# An antibody Fv against RNA polymerase subunit Rpo11

Our target was the archaeal DNA-directed RNA polymerase subunit Rpo11: MELTIVNKTENEISIKVVGETHTLLNTLKTALLNNKHVEIASYDIKHTTISDPILFVRTDGADPIAIIKKAANEVIKECDEFIEIFTKKAKD

The starting Fv, with each chain numbered sequentially: VH: QVQLVQSGAEVKKPGSSVKVSCKASGGTYRVLTSSWVRQAPGQGLEWMGGIRLVKGTTNYAQKFQGRVTITADESTSTAYMELSSLRSEDTAVYYCARIFVTISPNNIVYEVWGQGTLVTVSS VL: AIRMTQSPSSVSASVGDRVTITCRASQGVDEFVAWYQQKPGRAPKLLISTAHRLQSGVPSRFSGGGSGRGFTLTISSLQLEDFATYYCQQDDEDPETFGQGTKVEIK

Structure prediction before any mutation:
């Protein structure tokens, strides 16, 4: 996975994500949309066979980098919680 | 540059309600949020709640849940805060704080505060 | 609700002094802390957002730092116009909460 910042303003960021698919980007988008400072979170995968997805985030003035880092950490927490609960249930 | 003008000071009796307005003027912009913060005499700042206009969500501090209603009318560029069942401890200056983005190519985000509205609740 | 605790409660300093105000959150708030300046009889003014981002029109002598639970506001060379009360605020989760304030007095 490679990341390239395509565009960045005070409250917006666009990141090209190379080597990732719909699954990771959709998960990140969901976590971003749960953040109160996020006005818009989207990704776009062009229908051509060569395009990489672009993740776009617009905020209410909060730093979009801090917001993306928080969203990624929320995904990590969700995965850790699943592992803990599943481990308990698998003992049955 | 956007300015926020709040409605004038009010004197209220306990048990009544107050509705404070906050009108934006000047320039071209889109409003992102409208928040309300109060300050009792000699005290610090207390967040009451806010509305996020794009998401259409409204959140209140639990202390005010059931007594406060925050709304916005985008056609008049005005936000409102209504506080019911007033008590003497509700005597405070009520501020609106709003976040704007300019529509121009720069998309500059900035926060503006109104001048404050003194609400006095006398028993 | 997340409690924000400022220190000191007041500071008396001379023009040109370096002033540091600290703010501690009762739980982690990542970088989502803002700093406000309030002069008597006036509305608060936003100085710093997201712990470190200086707002437009705010003099460069103001800076912010920290993450997680500990945050600072620094005035590198105090000026007469900096006499005010300063508040930190977390805006990581609702209800947004303010610190109790730090009064900066010019000697």
């Amino acid at each position: 996975m490679e990341l390239t910042i395509v565009n960045k303003t005070e409250n917006e960021i666009s990141i090209k994500v190379v080597g990732e698919t719909h699954t990771l980007l959709n998960t990140l988008k969901t976590a971003l949309l749960n953040n109160k400072h996020v006005e818009i979170a989207s990704y776009d995968i062009k229908h051509t066979t060569i395009s990489d997805p672009i993740l776009f985030v617009r905020t209410d003035g909060a730093d979009p980098i801090a917001i993306i880092k928080k969203a990624a950490n929320e995904v990590i927490k969700e995965c850790d919680e699943f592992i803990e609960i599943f481990t308990k249930k698998a003992k049955d | 540059q956007v300015q926020l003008v709040q409605s004038g000071a009010e004197v209220k009796k306990p048990g009544s309600s107050v509705k404070v307005s906050c009108k934006a003027s000047g320039g071209t912009y889109r409003v992102l949020t409208s928040s309300w913060v109060r300050q009792a005499p000699g005290q610090g700042l207390e967040w009451m709640g806010g509305i996020r206009l794009v998401k259409g969500t409204t959140n209140y501090a639990q202390k005010f849940q059931g007594r406060v209603t925050i709304t916005a009318d985008e056609s008049t560029s005005t936000a409102y805060m209504e506080l019911s069942s007033l008590r003497s401890e509700d005597t405070a200056v009520y501020y609106c704080a709003r976040i704007f983005v300019t529509i121009s190519p720069n998309n500059i985000v900035y926060e503006v505060w109104g001048q404050g509205t003194l609400v006095t609740v006398s028993s | 609700a997340i409690r924000m605790t400022q220190s000191p409660s007041s500071v008396s300093a001379s023009v040109g002094d370096r002033v540091t105000i600290t703010c501690r959150a009762s739980q982690g708030v990542d970088e989502f802390v803002a700093w406000y300046q309030q002069k008597p009889g006036r509305a608060p003014k936003l100085l710093i957002s997201t712990a470190h981002r200086l707002q437009s029109g705010v003099p460069s002598r103001f800076s912010g730092g920290g993450s997680g639970r500990g945050f600072t506001l620094t005035i590198s060379s105090l000026q007469l116009e900096d006499f005010a009360t300063y508040y930190c605020q977390q805006d990581d989760e609702d209800p947004e909460t303010f610190g109790q304030g730090t009064k900066v007095e010019i000697k």

The structures here were modelled rather than measured, so every effect on binding is a prediction.

## CDR-H2 and the target's Lys36 loop

The first round swapped heavy Val54 to Phe and heavy Thr58 to Ile, both in CDR-H2. The pair was predicted to be helpful and became the incumbent. Valine had only grazed the target's Glu39, whereas the larger ring rested against its His37, Val38, Glu39 and Asp60. Heavy Lys55 also settled against target Lys36, although heavy Arg52 lost its hydrogen bond to that residue's backbone and its salt bridge to target Asp60. Position 58 made no lasting contact either way, so the ring was the likelier contributor, though it was not tested alone.

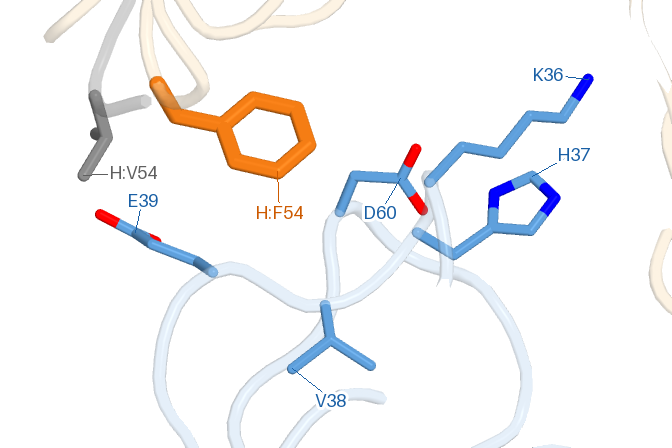
Heavy Val54 to Phe, with the old side chain gray, the new one orange, and target residues Lys36 to Glu39 and Asp60 blue. Dashes in these pictures mark polar contacts in a single prediction; the discussion ignores those that don't recur across predictions.

Round two changed heavy Phe54 to Leu and, in CDR-L3, light Asp94 to Thr. This came out far behind in the prediction, with no reliable pose to inspect. Leucine lacks the ring's broad face, and neutral threonine cannot keep the aspartate's salt bridge to target Lys36. Either loss could have mattered.

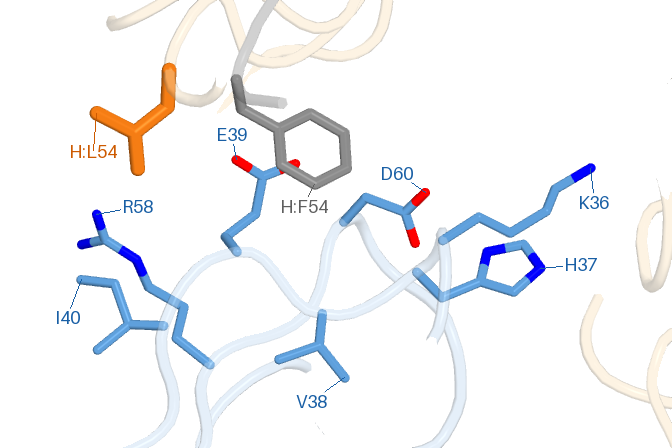
Heavy Phe54 to Leu near the target's His37, Val38, Glu39 and Asp60.

## The light-chain loops

Next came light Arg53 to Lys in CDR-L2, with light Glu96 to Tyr in CDR-L3. The variant was far inferior by the score. Lysine kept arginine's hydrogen bonds to the backbone of target Glu10 and Gly61 and formed a salt bridge with Glu10, but no longer lay against target Asp63. Tyrosine offered target Lys36 only packing where glutamate had offered an opposite charge, and heavy Phe54 lost touch with target His37. The new salt bridge apparently could not cover these losses.

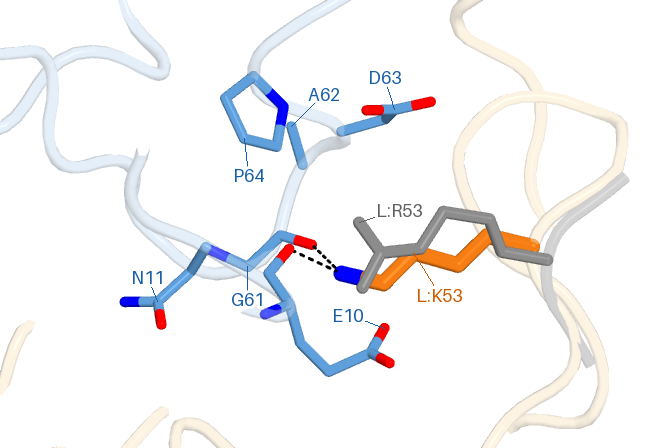
Light Arg53 to Lys beside the target's Glu10, Gly61 and Asp63.

Round four stayed within CDR-L3, with light Asp91 to Ser and light Asp94 to Glu. The predicted effect was strongly negative, and the model could not place the antibody with confidence. Asp91 had nestled against target His37 and hydrogen-bonded through its backbone to target Lys36 and His37. Serine keeps that backbone, but its side chain might hold the loop differently. Glutamate at 94 kept the charge while adding length, which may have misaligned the bridge to Lys36.

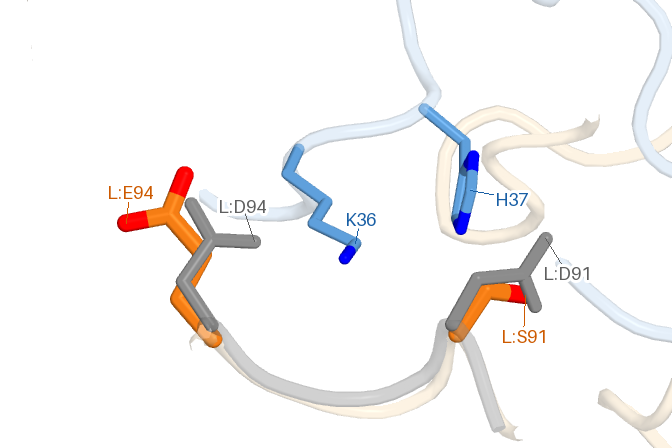
Light Asp91 to Ser and Asp94 to Glu, laid onto the earlier pose near target Lys36 and His37.

With light Glu31 to Leu in CDR-L1 and light Asp91 to Leu, round five was expected to give a much weaker binder. No dependable pose emerged. Glu31 had touched Ala66 and paired with Lys69 on a target helix. Leucine can pack but cannot form a salt bridge, and the pair of swaps removed acids from a surface facing target lysines.

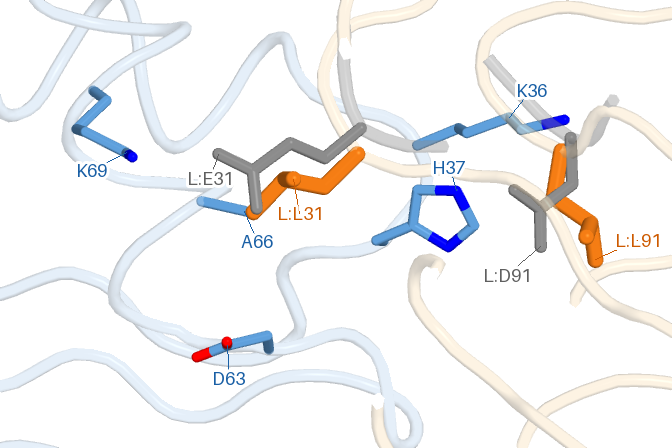
Light Asp91 to Leu and Glu31 to Leu, laid onto the earlier pose near target Lys36, His37, Ala66 and Lys69.

## CDR-H1 and CDR-H2

Round six combined heavy Thr33 to Ala, in CDR-H1, with heavy Phe54 to Val. It came out behind in the prediction. Position 33 had no stable contact before or after, while the restored valine reached only target Glu39. Heavy Arg52 regained its bridge to target Asp60, and light Asp30 packed against target Lys70, without making up the difference. This supported a role for the ring, although the alanine could also have contributed.

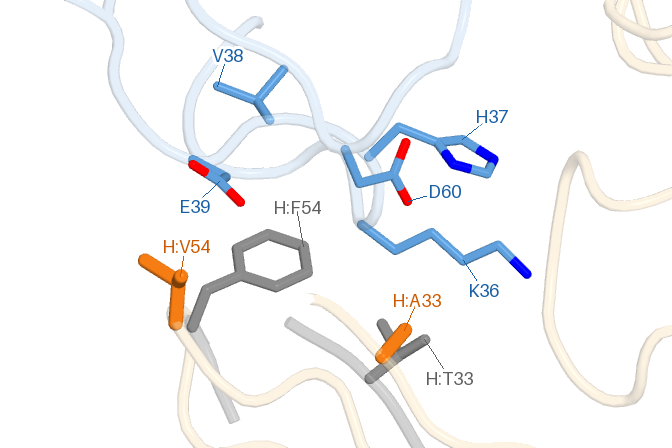
Heavy Phe54 to Val and Thr33 to Ala, with target Lys36 to Glu39 and Asp60.

## CDR-H3 and the neighboring light-chain loops

In round seven we had heavy Asn107 to Asp, in CDR-H3, and light Glu93 to Arg, in CDR-L3. Together they were predicted to be very harmful, and the pose became uncertain. Asn107 had made no consistent contact and Glu93 had only brushed target Lys36, so lost contacts explained little. The new charges may have been unwelcome, since position 107 lay near the target's acidic Glu12 as well as its Arg58.

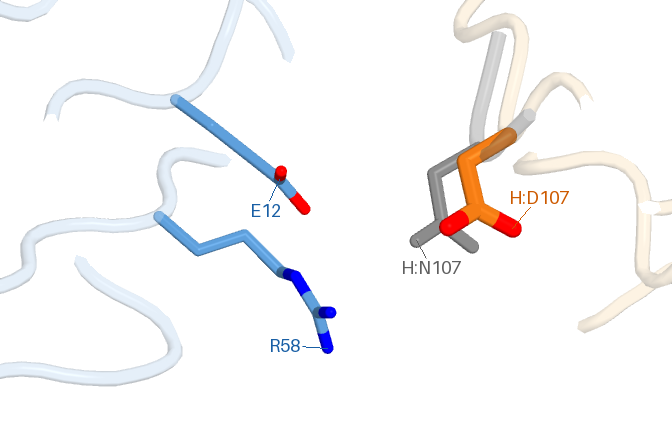
Heavy Asn107 to Asp, laid onto the earlier pose near target Glu12 and Arg58.

Light Arg53 to Asp and light Asp91 to Ser made up round eight. By the score this was far inferior, and it lacked a trustworthy pose. Aspartate would put a short, negative side chain where arginine had reached between the target's Glu10 and Asp63. Repulsion was plausible, but Ser91 had already appeared in another poor pair.

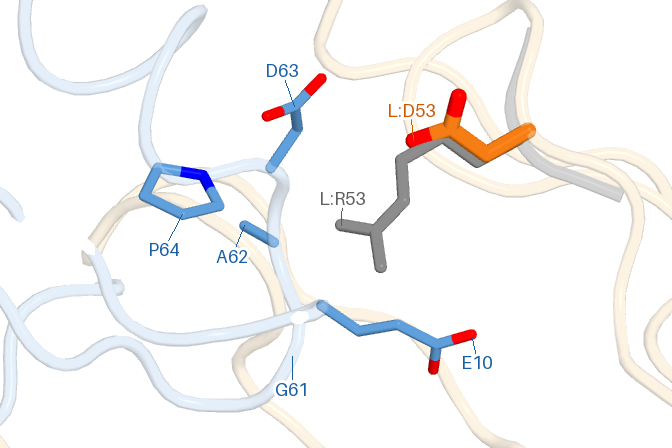
Light Arg53 to Asp, laid onto the earlier pose near target Glu10, Gly61 and Asp63.

Round nine tried light Arg53 to His with light Glu93 to Asp, and fell far behind in the prediction. The placement was again uncertain. Histidine is shorter than arginine and mostly uncharged, so it probably could not reproduce the bonds to the target's Glu10 and Gly61. The swap at 93 merely shortened a marginal contact, but could not be ruled out.

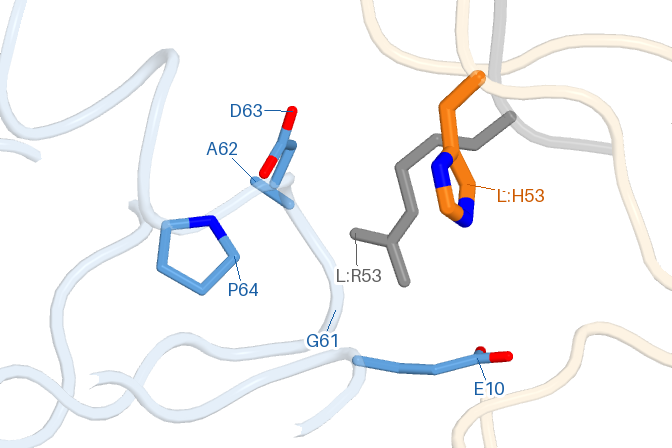
Light Arg53 to His beside the target's Glu10, Gly61 and Asp63.

Round ten made two swaps in CDR-H3, heavy Val101 to Ala and heavy Asn107 to Arg. The predicted effect was positive, and both joined the incumbent. Where asparagine had held nothing steadily, arginine formed a salt bridge with target Glu39, hydrogen-bonded to target Asn11 through both side chain and backbone, and bonded to the backbone of target Thr59. It also lay against target Arg58 despite their shared charge.

Nearby, heavy Arg30 was no longer close to that target arginine, and heavy Val109 gained contact with target Asp60. Position 101 stayed out of contact. Arginine's reach and its several hydrogen-bond donors seemed the best explanation, though the swaps were never separated.

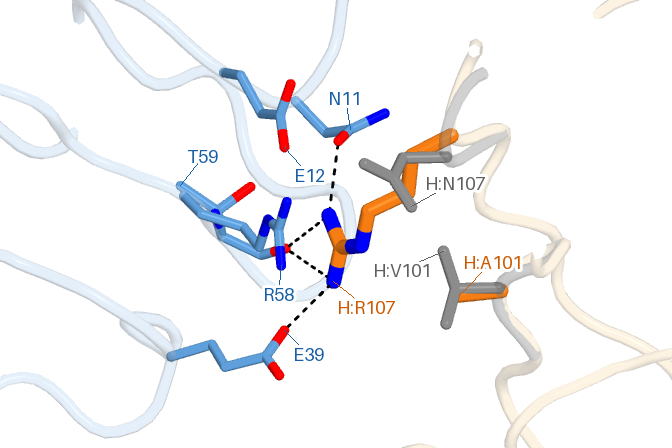
Heavy Asn107 to Arg and Val101 to Ala, with target Asn11, Glu39, Arg58 and Thr59.

## The margins of the interface

Round eleven brought heavy Tyr110 to Arg, in CDR-H3, and light Glu93 to Lys. The result was expected to be a far weaker binder, and no convincing pose was found. Tyr110 had no regular hold on the target and Glu93 only skimmed target Lys36, so the old contacts did not explain the drop.

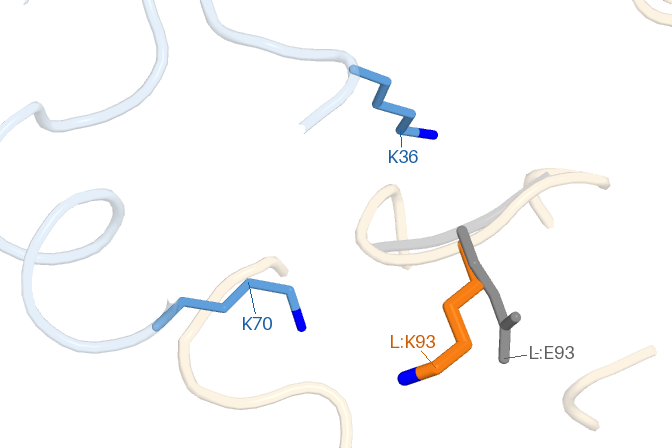
Light Glu93 to Lys, laid onto the earlier pose near target Lys36 and Lys70.

Round twelve paired light Glu93 to Lys with heavy Ser34 to Ala, in CDR-H1. This was predicted to be harmless, but with no clear gain the incumbent stayed. Position 34 made no lasting contact, Lys93 sat near the like-charged target Lys70, and light Arg53 lost a salt bridge it had by then formed with target Glu10. Since Lys93 was tolerated here, suspicion for the previous round shifted toward heavy Arg110.

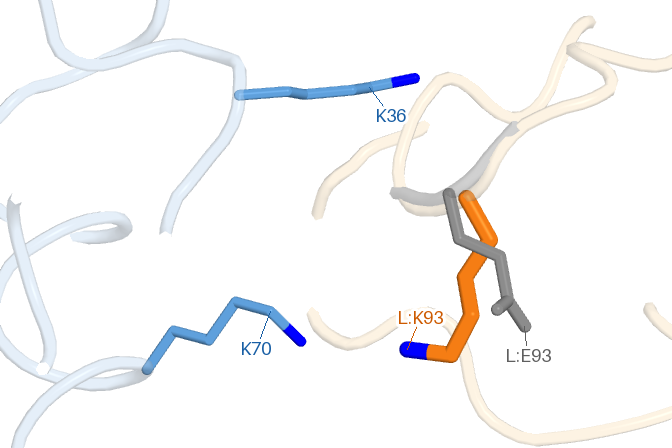
Light Glu93 to Lys, with the target's Lys36 and Lys70.

Heavy Leu32 to Tyr, in CDR-H1, and light Glu31 to Lys followed in round thirteen. The predicted effect was large and negative, with no credible pose. Leu32 had rested on target Asp60, where a bulkier ring might not fit. Lysine at 31 would relieve repulsion from target Asp63, but would turn the attraction to target Lys69 into repulsion.

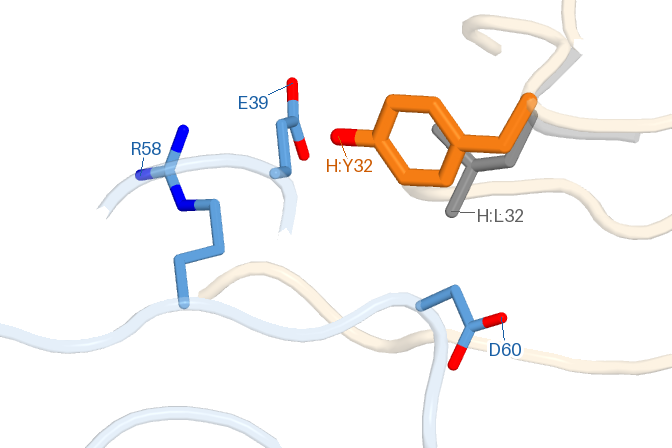
Heavy Leu32 to Tyr, laid onto the earlier pose near target Glu39, Arg58 and Asp60.

Round fourteen swapped heavy Ile103 to Asp and heavy Tyr110 to Arg, both in CDR-H3. It came out far behind in the prediction, and the antibody took a different pose. Neither position held the target before or after, so direct contacts gave no explanation. Replacing these largely nonpolar side chains with charges may have reshaped the loop.

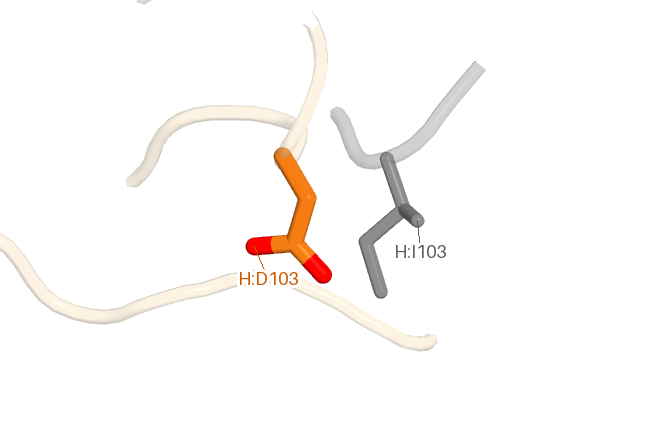
Heavy Ile103 to Asp, with the old binder laid onto the new pose and no target residue close enough to draw.

Round fifteen put heavy Thr33 to Ser together with light Glu93 to Lys. It was about level by the score, and neither swap was kept. Position 33 remained out of contact, and Lys93 again approached target Lys70. Light position 93 appeared able to carry either charge.

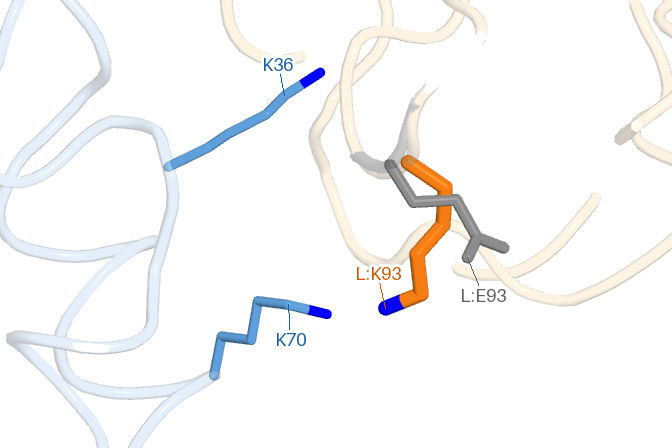
Light Glu93 to Lys near target Lys36 and Lys70.

## Around heavy positions 54 and 55

In round sixteen, heavy Phe54 to Tyr accompanied light Glu31 to Leu. The pair was predicted to be very harmful. Tyrosine left the patch that phenylalanine had covered and lay against target Asn34. Leucine lost the bridge to target Lys69 and only grazed target Gly61 and Asp63, while light Asp30 lost its bridge to target Lys70. Such scattered changes suggested that the antibody had shifted, whether because of the added hydroxyl or the missing acid.

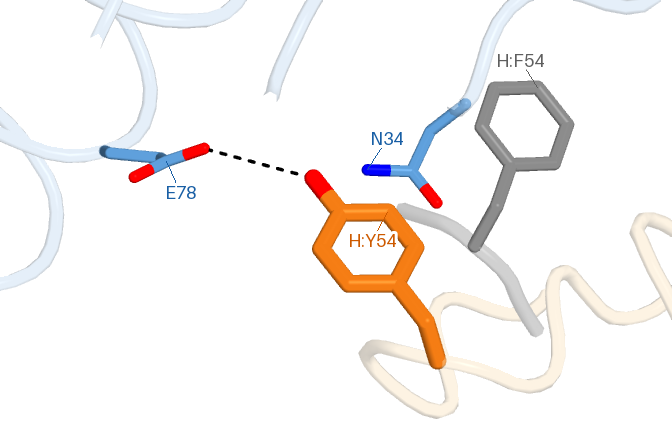
Heavy Phe54 to Tyr near target Asn34 and Glu78, with the old binder laid onto the new pose.

Round seventeen took heavy Lys55 to Gly, in CDR-H2, and heavy Val109 to Pro, in CDR-H3. A much weaker binder was expected, and the pose was unresolved. Lys55 had hydrogen-bonded to the backbone of target Leu33, Asn35 and Val38, just where a helix gives way to a loop. Glycine has no side chain to do this. Val109 had fitted against target Asn11, Asp60 and Gly61, and proline may have distorted that stretch of CDR-H3.

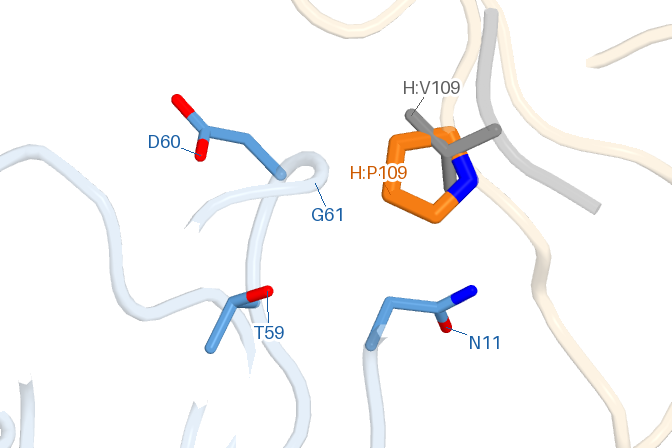
Heavy Val109 to Pro, laid onto the earlier pose near target Asn11, Asp60 and Gly61.

Round eighteen changed heavy Lys55 to Tyr and, in CDR-H3, heavy Ile108 to Thr. This was far inferior by the score. Of lysine's backbone partners, tyrosine kept only target Val38. Heavy Phe54 came away from target His37 and Asp60, and light Arg53 lost its bridge to target Glu10. Position 108 merely traded a glancing touch on target Asn11 for one on Glu10, so the missing lysine, whose amino group can serve several carbonyls at once, was the likelier cause.

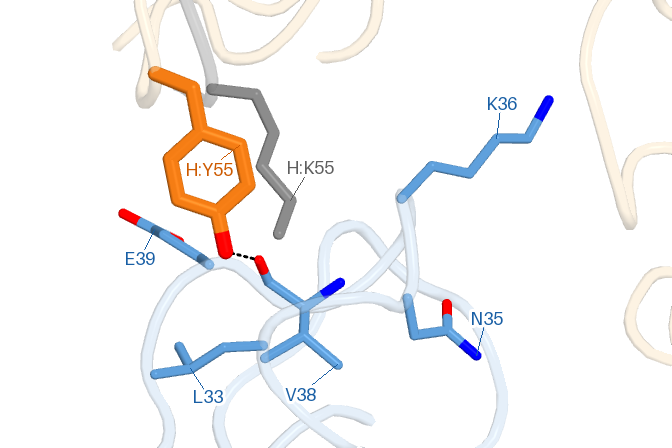
Heavy Lys55 to Tyr beside the target's Leu33, Asn35, Lys36 and Val38.

## The whole interface

The best design was the incumbent from round ten, carrying heavy Val54 to Phe, Thr58 to Ile, Val101 to Ala and Asn107 to Arg. It came out far ahead of the start in the prediction, with a confidently modelled interface.

Its sequence: VH: QVQLVQSGAEVKKPGSSVKVSCKASGGTYRVLTSSWVRQAPGQGLEWMGGIRLFKGTINYAQKFQGRVTITADESTSTAYMELSSLRSEDTAVYYCARIFATISPNRIVYEVWGQGTLVTVSS VL: AIRMTQSPSSVSASVGDRVTITCRASQGVDEFVAWYQQKPGRAPKLLISTAHRLQSGVPSRFSGGGSGRGFTLTISSLQLEDFATYYCQQDDEDPETFGQGTKVEIK

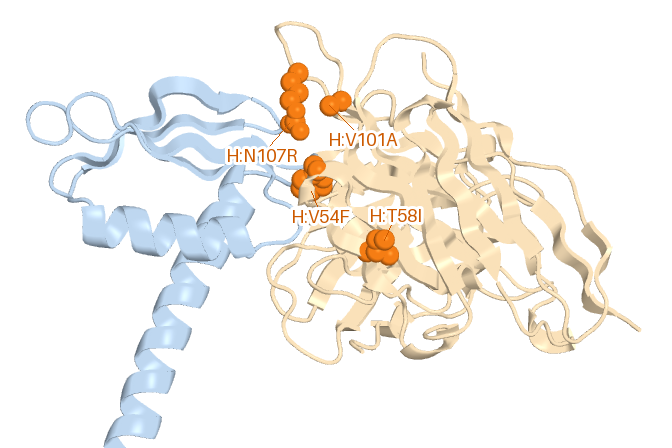
The whole final complex, with the target pale blue, the binder pale orange and the side chains that differ from the start as orange spheres.

So what does this target want? Because every swap had a partner, preferences at single positions remain inferences. On the heavy chain, the predictions favor phenylalanine at 54, covering target His37 to Glu39 and Asp60, and lysine at 55, bonding to the target's backbone. They favor arginine at 107, reaching target Asn11, Glu39 and Thr59, with the aliphatic heavy Leu32 and Val109 against target Asp60.

On the light chain, the predictions favor acids facing the target's lysines: Asp94 and Glu96 for Lys36, Glu31 for Lys69, and Asp30 and Asp92 for Lys70. Light Asp91 and Phe32 supply contact with target His37, and light Arg53 suits the acidic loops around target Glu10 and Asp63.

The predictions argue against neutralizing or reversing the paired charges, and against assuming that a similar side chain will do at heavy 54 or light 53 and 94. They also caution against new charges at heavy 103 and 110, where residues without steady target contact may still support the loop.